# Substitutions in a nanobody against a STAS/SEC14 domain protein

The target is a STAS/SEC14 domain-containing protein from Sphingomonadaceae.

Target sequence: MISVSYEEESGIVCTIASGLASVEEFEAYMPRAVELMQRSRARHGRSLHLVDAADNPVQARDTFDHITEVSSPAMEDEDRCAVIVHSTLARMQINRMGDSFVRRFFADREEARTWLLDEAQAEVGQ

Starting nanobody, numbered sequentially along the chain: DVQLVESGGGLVQPGGSLRLSCAASESISNILVMAWYRQGPGEQRELVAVIFLTGKPFYADSVKGRFTISRDNAKNMVYLLMSNLRPEDTAVYYCNRNSRGPWGQGTQVTVSS

Computed backbone of the complex, before any changes:
């Protein structure tokens, strides 16, 4: 399962990934994720994306790789992605993917949100 | 590990058409998305179109209605049919499964003014 929503108060895009997601689920996810990331960027100067993968997905690396693939239309170097993952193995696998945007791993959702909001205040356009 | 080779670019007049091809060195039948990107002089690379494994497409607003993406999984090919080309479509076009690379050499499309 994969879904995306927008936290209106903060302007954070929230993806929840649990278990396996079908091709049809990613097809529905992509246009919504792209739209919301553009909205987040319009508000903050960069998109703020929280990916909650705390439910041990069978293929955490493949799931995150697919999220990145379908989100690529909206990805920019200034973007910030917080990934919630509990498994050290899953964290190491995702971290090896090598992305151009800033990504950080958390075990706690509130710490992830705090980091994203702090990064929203960072100077854009280095 | 999959190598992607772009071809079919060239010089065309405004309003013209081109068909770009992307040949993969290995099977693409288990690759969720394939995409075309483009990069103009001094610009960042931008997404043009996406084609899902099911054949469902997604287009950037700037090309919607003018470009058609397709894939032939049996031949390990991805295509971009470009119609009603404009000078602002001038770019190097790249095929990729994600935005991170590695990138091929791309194929140059030049729309003369």

All structures and outcomes here are computed predictions, not laboratory measurements.

## 1. V33Y/G101R

Binder V33, in CDR1, rests against target E69, while binder G101, in CDR3, has no steady contact. In this model, V33Y/G101R appears to leave the binder far better at binding the target, and the design becomes the parent.

Y33 lies against target F26, E69 and P73 and hydrogen bonds to the E69 backbone, while R101 meets target S100. The pose shifts, letting framework Y37 and Q44 hydrogen bond to the target backbone at P73 and E78, respectively, although binder contacts with target H66 and V70 are lost. The larger ring probably fills space that valine cannot reach, but neither substitution is tested alone.

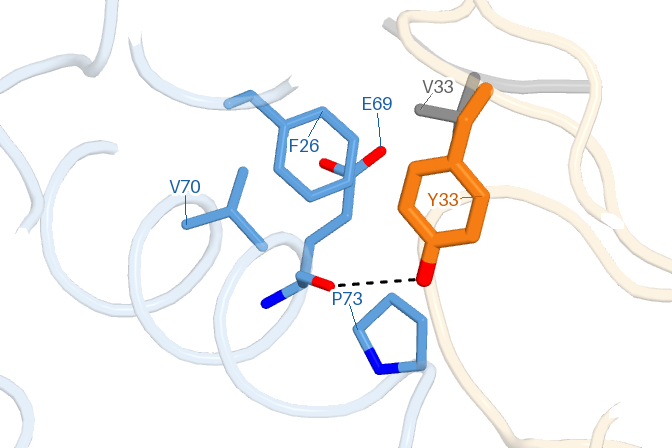
V33Y beside target F26, E69, V70 and P73, with the old side chain gray, the new one orange and target residues blue. Only one of the repeated predictions is pictured each time, with dashes for its possible hydrogen bonds; the description keeps to bonds found in a majority of the models.

## 2. L32F/Y33F/T54E

In CDR1, L32 touches target V23 and F26, and Y33 spans target F26, E69 and P73. In CDR2, T54 touches target V23 and hydrogen bonds to target E27. Here is the call for L32F/Y33F/T54E: predicted binding is sharply down. The parent stays.

F32 adds contacts with target H66 and V70, but F33 loses target F26 and the backbone hydrogen bond. E54 loses the bond to target E27, and binder F52 comes away from target E27 and M30. Repulsion between the two glutamates may displace CDR2, though the CDR1 changes could also contribute.

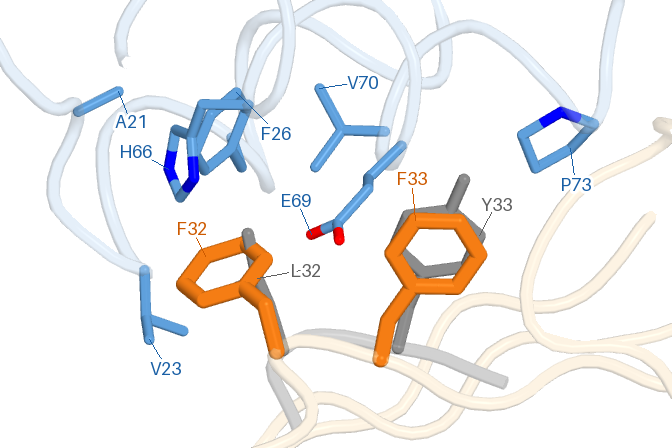
L32F and Y33F with target V23, F26, H66, E69, V70 and P73.

## 3. T54H

Binder T54 sits against target V23 and offers its hydroxyl to target E27. The prediction for T54H on the target: a probable wash. The parent is kept.

H54 still touches target V23 but gives up the hydrogen bond. Elsewhere, binder R97 gains a salt bridge to target E69 as binder N98 leaves it. The threonine's bond seems dispensable, or else its loss is offset.

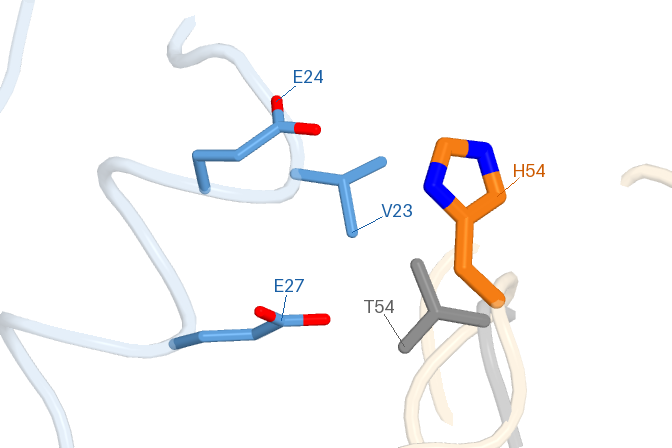
T54H with target V23, E24 and E27.

## 4. Y33R/F52Y/R100Y

Binder Y33 covers target F26, E69 and P73, and F52 in CDR2 covers target F26, E27 and M30. R100 in CDR3 has no consistent partner. The binder is modified through Y33R/F52Y/R100Y, and its predicted affinity falls steeply. The parent stands.

The design cannot be placed reliably on the target, so its contacts are unknown. Making both aromatic positions around target F26 more polar plausibly disrupts their packing, but the three effects cannot be separated here.

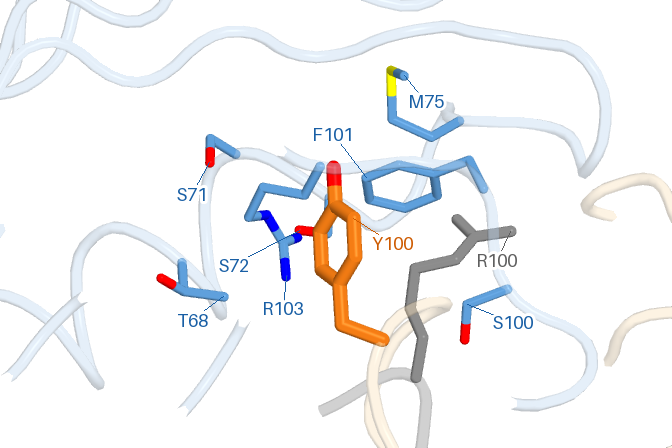
R100Y, laid onto the parent's pose, with target T68, S71, S72, M75 and R103.

## 5. K56R

Binder K56, in CDR2, lies alongside target E27. On this prediction, K56R would make binding essentially no different, so lysine stays.

R56 keeps the contact and adds a salt bridge to target E27. A charge pair at a protein surface competes with water, which may explain why it brings no clear gain.

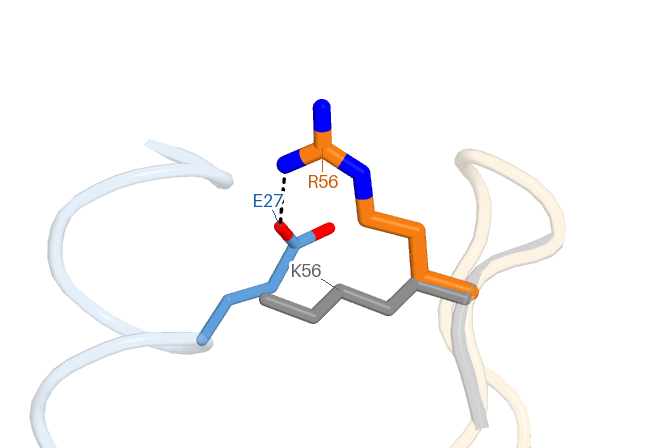
K56R with target E27.

## 6. R100F

Binder R100 holds no steady contact in the parent. In this model, R100F appears to leave the binder worse at binding the target, and it is dropped.

F100 nestles among target T68, S71, S72, M75, C81 and R103, and binder R97 and R101 gain salt bridges to target E69 and D65, respectively. However, binder Y37 loses its hydrogen bond to the target P73 backbone, and binder N98 leaves target E69. Accommodating the ring may disturb the neighboring interface, though the contacts alone do not explain the decline.

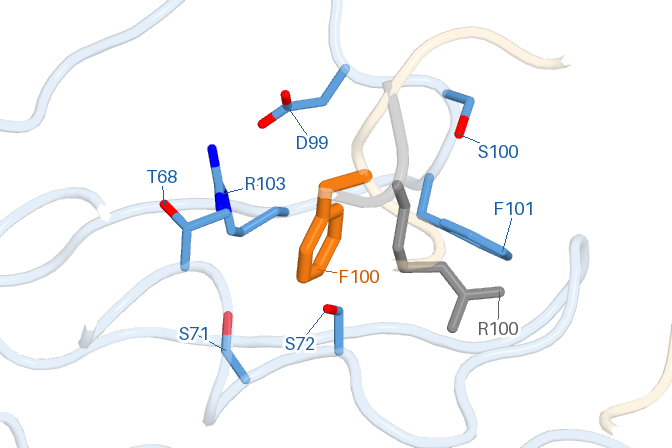
R100F with target T68, S71, S72, D99, F101 and R103.

## 7. Y33D/F52W/F58M

Binder Y33 and F52 both touch target F26, while F58 in CDR2 lies over target M30, P31 and V34. Here is the call for Y33D/F52W/F58M: computed binding is far down. None of the three is kept.

No dependable pose emerges. Aspartate would put a negative charge near target E69, tryptophan may be too bulky, and methionine replaces a flat ring with a flexible chain. Any of these could contribute.

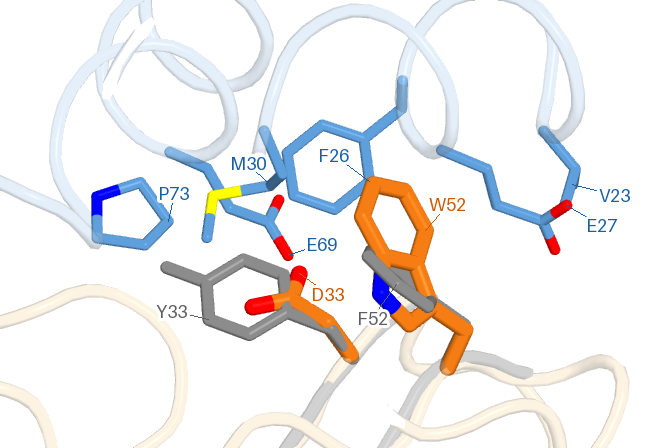
F52W and Y33D, laid onto the parent's pose, with target F26, E27, M30, E69 and P73.

## 8. F52Y

Binder F52 presses against a target helix at F26, E27 and M30. The prediction for F52Y on the target: probable severe impairment. The parent keeps phenylalanine.

One added hydroxyl is enough to leave the binding pose uncertain. The site probably has no room for it, or buries it without a hydrogen bond partner. This substitution could by itself account for the result of design 4.

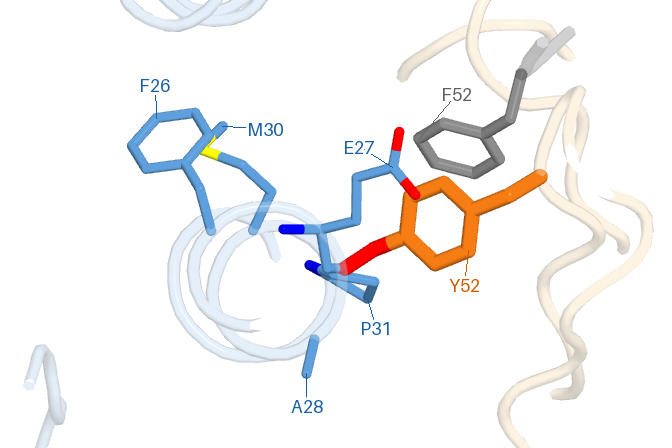
F52Y with target F26, E27, A28, M30 and P31.

## 9. F52V/N98R/R101Q

Binder F52 contacts target F26, E27 and M30. In CDR3, N98 touches target E69 and R101 touches target S100. The binder is modified through F52V/N98R/R101Q, and its modelled affinity drops greatly. The parent is unchanged.

The complex is too uncertain for contacts to be read. Valine probably cannot cover the surface that the ring does, although the two CDR3 substitutions may add to the loss.

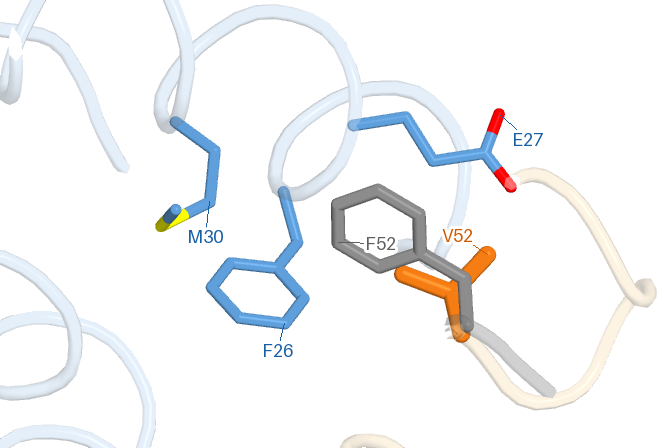
F52V, laid onto the parent's pose, with target F26, E27 and M30.

## 10. F58L/S99F

Binder F58 covers target M30, P31 and V34, while S99 in CDR3 has no regular contact. On this prediction, F58L/S99F would make binding much weaker, and the pair is set aside.

L58 keeps target M30 and P31 but no longer reaches V34. F99 meets target S72, M75, E76 and D77, and the pose shifts. The cost may come from reduced hydrophobic coverage, from a bulky ring beside an acidic loop, or from both.

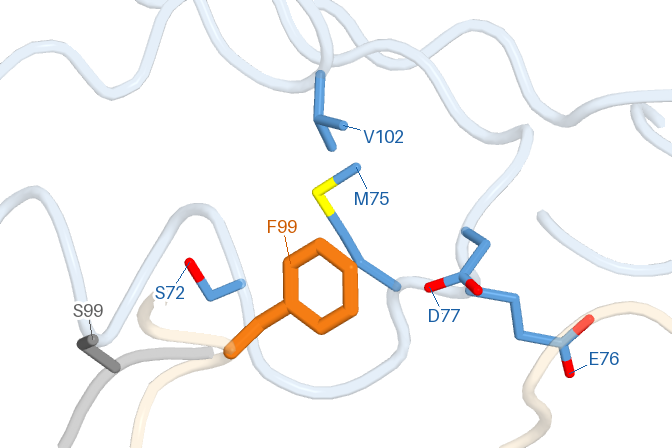
S99F with target S72, M75, E76, D77 and V102, the parent laid onto the new pose.

## 11. S99N

This design changes only binder S99, which has no steady hold on the target. In this model, S99N appears to leave the binder better at binding the target. It becomes the parent.

N99 touches target S72 and hydrogen bonds to the target backbone at S72 and M75. Binder R100 gains a hydrogen bond to target T68, despite also approaching the positive target R103, and binder R101 pairs backbone to backbone with target G98. The amide seems to reach backbone groups that serine cannot, and may thereby settle the rest of CDR3.

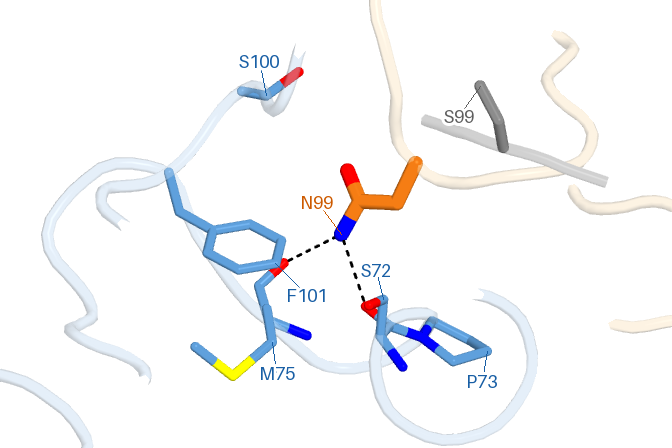
S99N with target S72, P73, M75, S100 and F101, the previous parent laid onto the new pose.

## 12. N30G/I31M/L53I

Binder N30 and I31 in CDR1 and L53 in CDR2 all lack steady target contacts. Here is the call for N30G/I31M/L53I: predicted binding is up. All three pass into the new parent.

I53 now touches target V23, while G30 and M31 remain without partners. The added hydrophobic contact may help, and glycine may let CDR1 adopt a more favorable shape, but no single substitution can be credited.

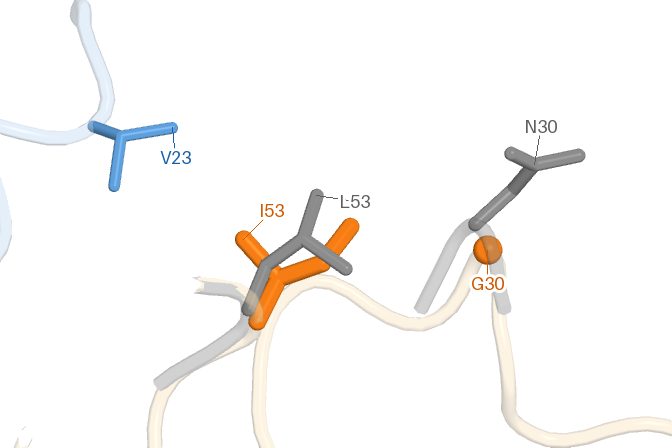
L53I and N30G with target V23.

## 13. F52L/I53F

Binder F52 lies on target F26, E27 and M30, and its neighbor I53 on target V23. The prediction for F52L/I53F on the target: probable large impairment. The parent stays.

L52 keeps target F26 and E27 but loses M30, while F53 still touches target V23. Binder L32 and N98 pick up target E69, and binder Y37 no longer rests against target P73. Leucine probably underfills the phenylalanine site, though extra bulk at position 53 may also matter.

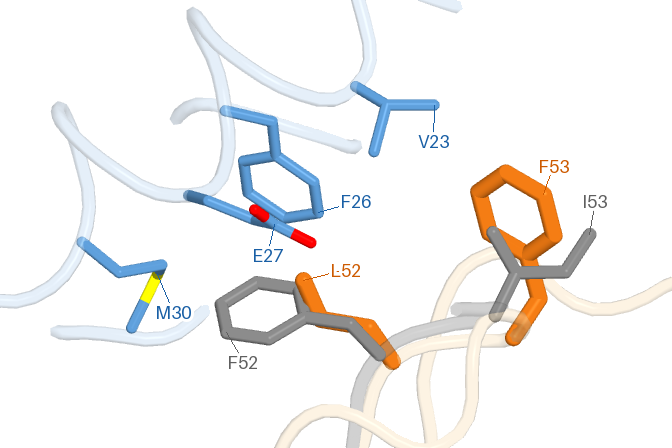
F52L and I53F with target V23, F26, E27 and M30.

## 14. Y33H

In the current parent, binder Y33 touches target F26, E69 and P73, without its earlier backbone hydrogen bond. The binder is modified through Y33H, and its expected affinity holds about steady. Tyrosine is retained.

H33 touches the same residues, suggesting that a flat ring matters more here than the hydroxyl. Binder N99 loses its hold on target S72, and binder R100 loses a salt bridge to target D99, with no clear net cost.

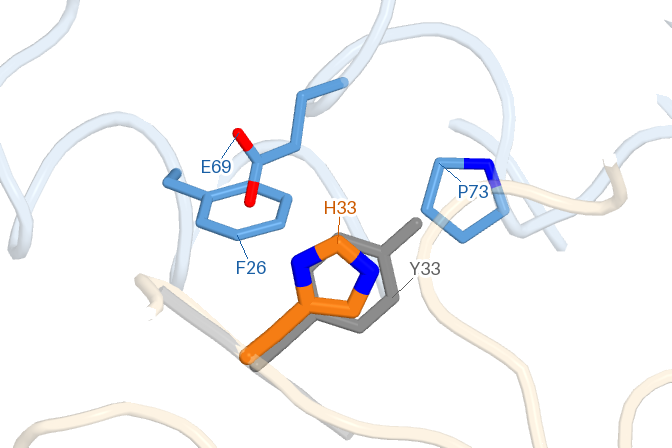
Y33H with target F26, E69 and P73.

## 15. L32N/N99T/R101P

Binder L32 touches target F26. Binder N99 hydrogen bonds to target S72, M75 and S100, and binder R101 to the target backbone at G98 and D99. On this prediction, L32N/N99T/R101P would make binding far weaker. The parent is kept.

The binder finds no well-defined placement. Proline lacks a backbone NH and could break the pairing with the target loop, threonine lacks asparagine's amide, and N32 puts a polar group beside target F26. Their shares in the loss are unknown.

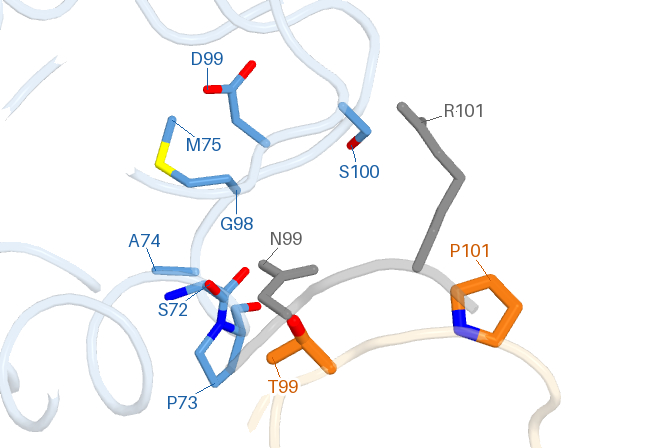
N99T and R101P with target S72, M75, G98, D99 and S100.

## 16. T54K/N99S/R101A

Binder T54 contacts target V23 and E27, while binder N99 and R101 tie CDR3 to target S72, M75 and the G98–F101 loop. In this model, T54K/N99S/R101A appears to leave the binder much worse at binding the target, and it is not carried forward.

There is no trustworthy pose to inspect. N99S reverses the favorable substitution of design 11, and alanine removes the long arginine side chain, so a loosened CDR3 is a plausible cause. The lysine's effect is not isolated.

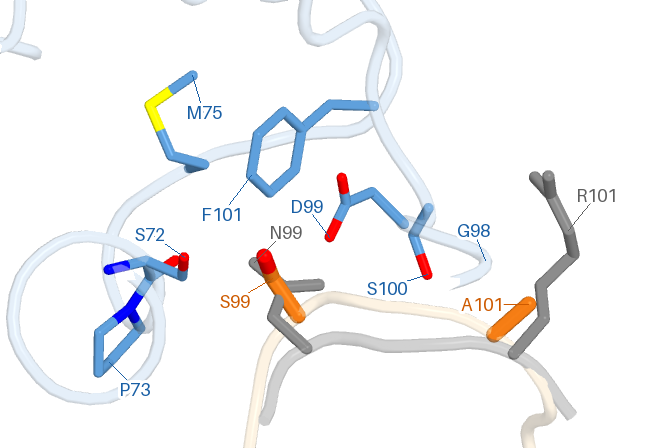
N99S and R101A, laid onto the parent's pose, with target S72, M75, G98, D99, S100 and F101.

## 17. V50Y

Binder V50, in CDR2, only grazes target M30. Here is the call for V50Y: predicted binding is steeply down. Valine stays.

Y50 makes fuller contact with target M30, but packing is lost between binder Y37 and target P73, and between binder T54 and target V23. The large ring probably acts as a wedge, loosening the interface on either side.

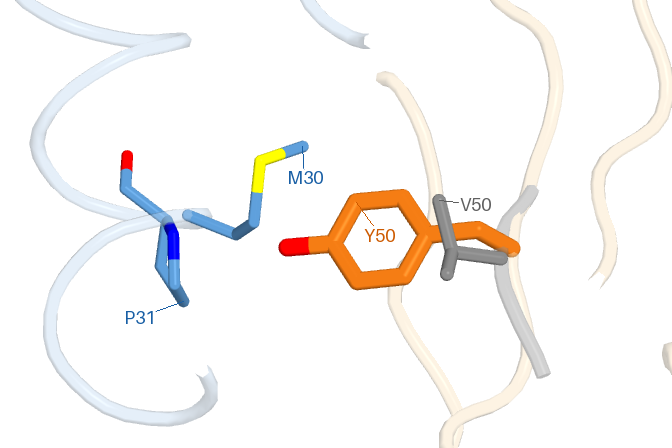
V50Y with target M30 and P31.

## 18. K56S

Binder K56 still rests against target E27. The prediction for K56S on the target: a probable wash. The parent is retained.

S56 scarcely reaches target E27. Since arginine also makes little difference, neither length nor positive charge seems important at this position.

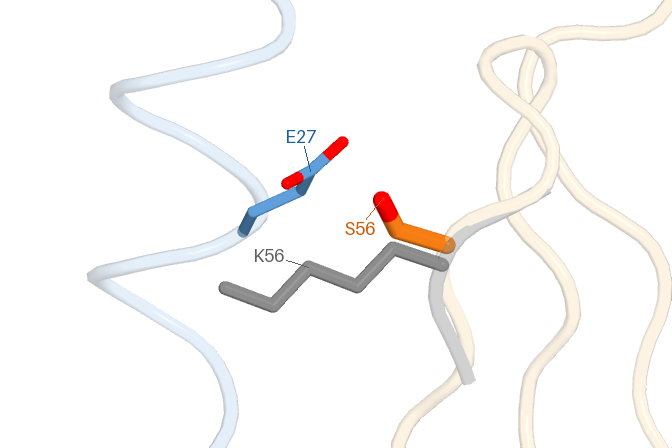
K56S with target E27.

## The best design

The best design is design 12, which carries N30G/I31M/V33Y/L53I/S99N/G101R. It is predicted to bind far better than the starting nanobody, and its interface is modelled with confidence.

Final sequence: DVQLVESGGGLVQPGGSLRLSCAASESISGMLYMAWYRQGPGEQRELVAVIFITGKPFYADSVKGRFTISRDNAKNMVYLLMSNLRPEDTAVYYCNRNNRRPWGQGTQVTVSS

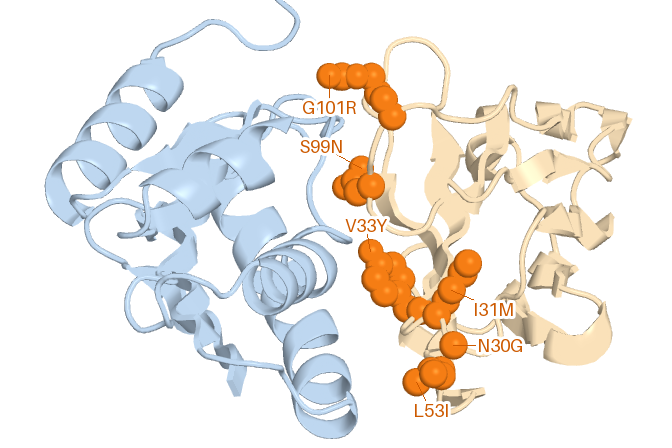
The whole final complex, with the target pale blue, the binder pale orange and the side chains that differ from the start as orange spheres.

## What this target wants from a binder

The predictions favor closely fitted rings against the target helix spanning V23 to V34. Binder F52 is the clearest requirement, since even tyrosine fares far worse. Binder position 33 suits a ring, tyrosine or histidine, bridging target F26, E69 and P73. Binder L32, I53 and F58 extend the hydrophobic surface, although they are only ever changed alongside other residues.

In CDR3, the predictions favor polar groups that engage the target backbone. Asparagine at binder position 99 helps on its own, and arginines at 100 and 101 add bonds to target T68, G98 and D99. Framework Y37 and Q44 also bond to the target backbone, and binder R97 pairs with target E69. Binder position 56 is permissive, and 54 tolerates histidine.

The predictions argue against altering binder F52, or placing tyrosine at 50 or phenylalanine at 100. More tentatively, they disfavor acidic residues facing target E27 or E69, and a bulky ring at binder position 99. A new contact or salt bridge is no guarantee of better predicted binding, particularly when existing contacts are lost in exchange.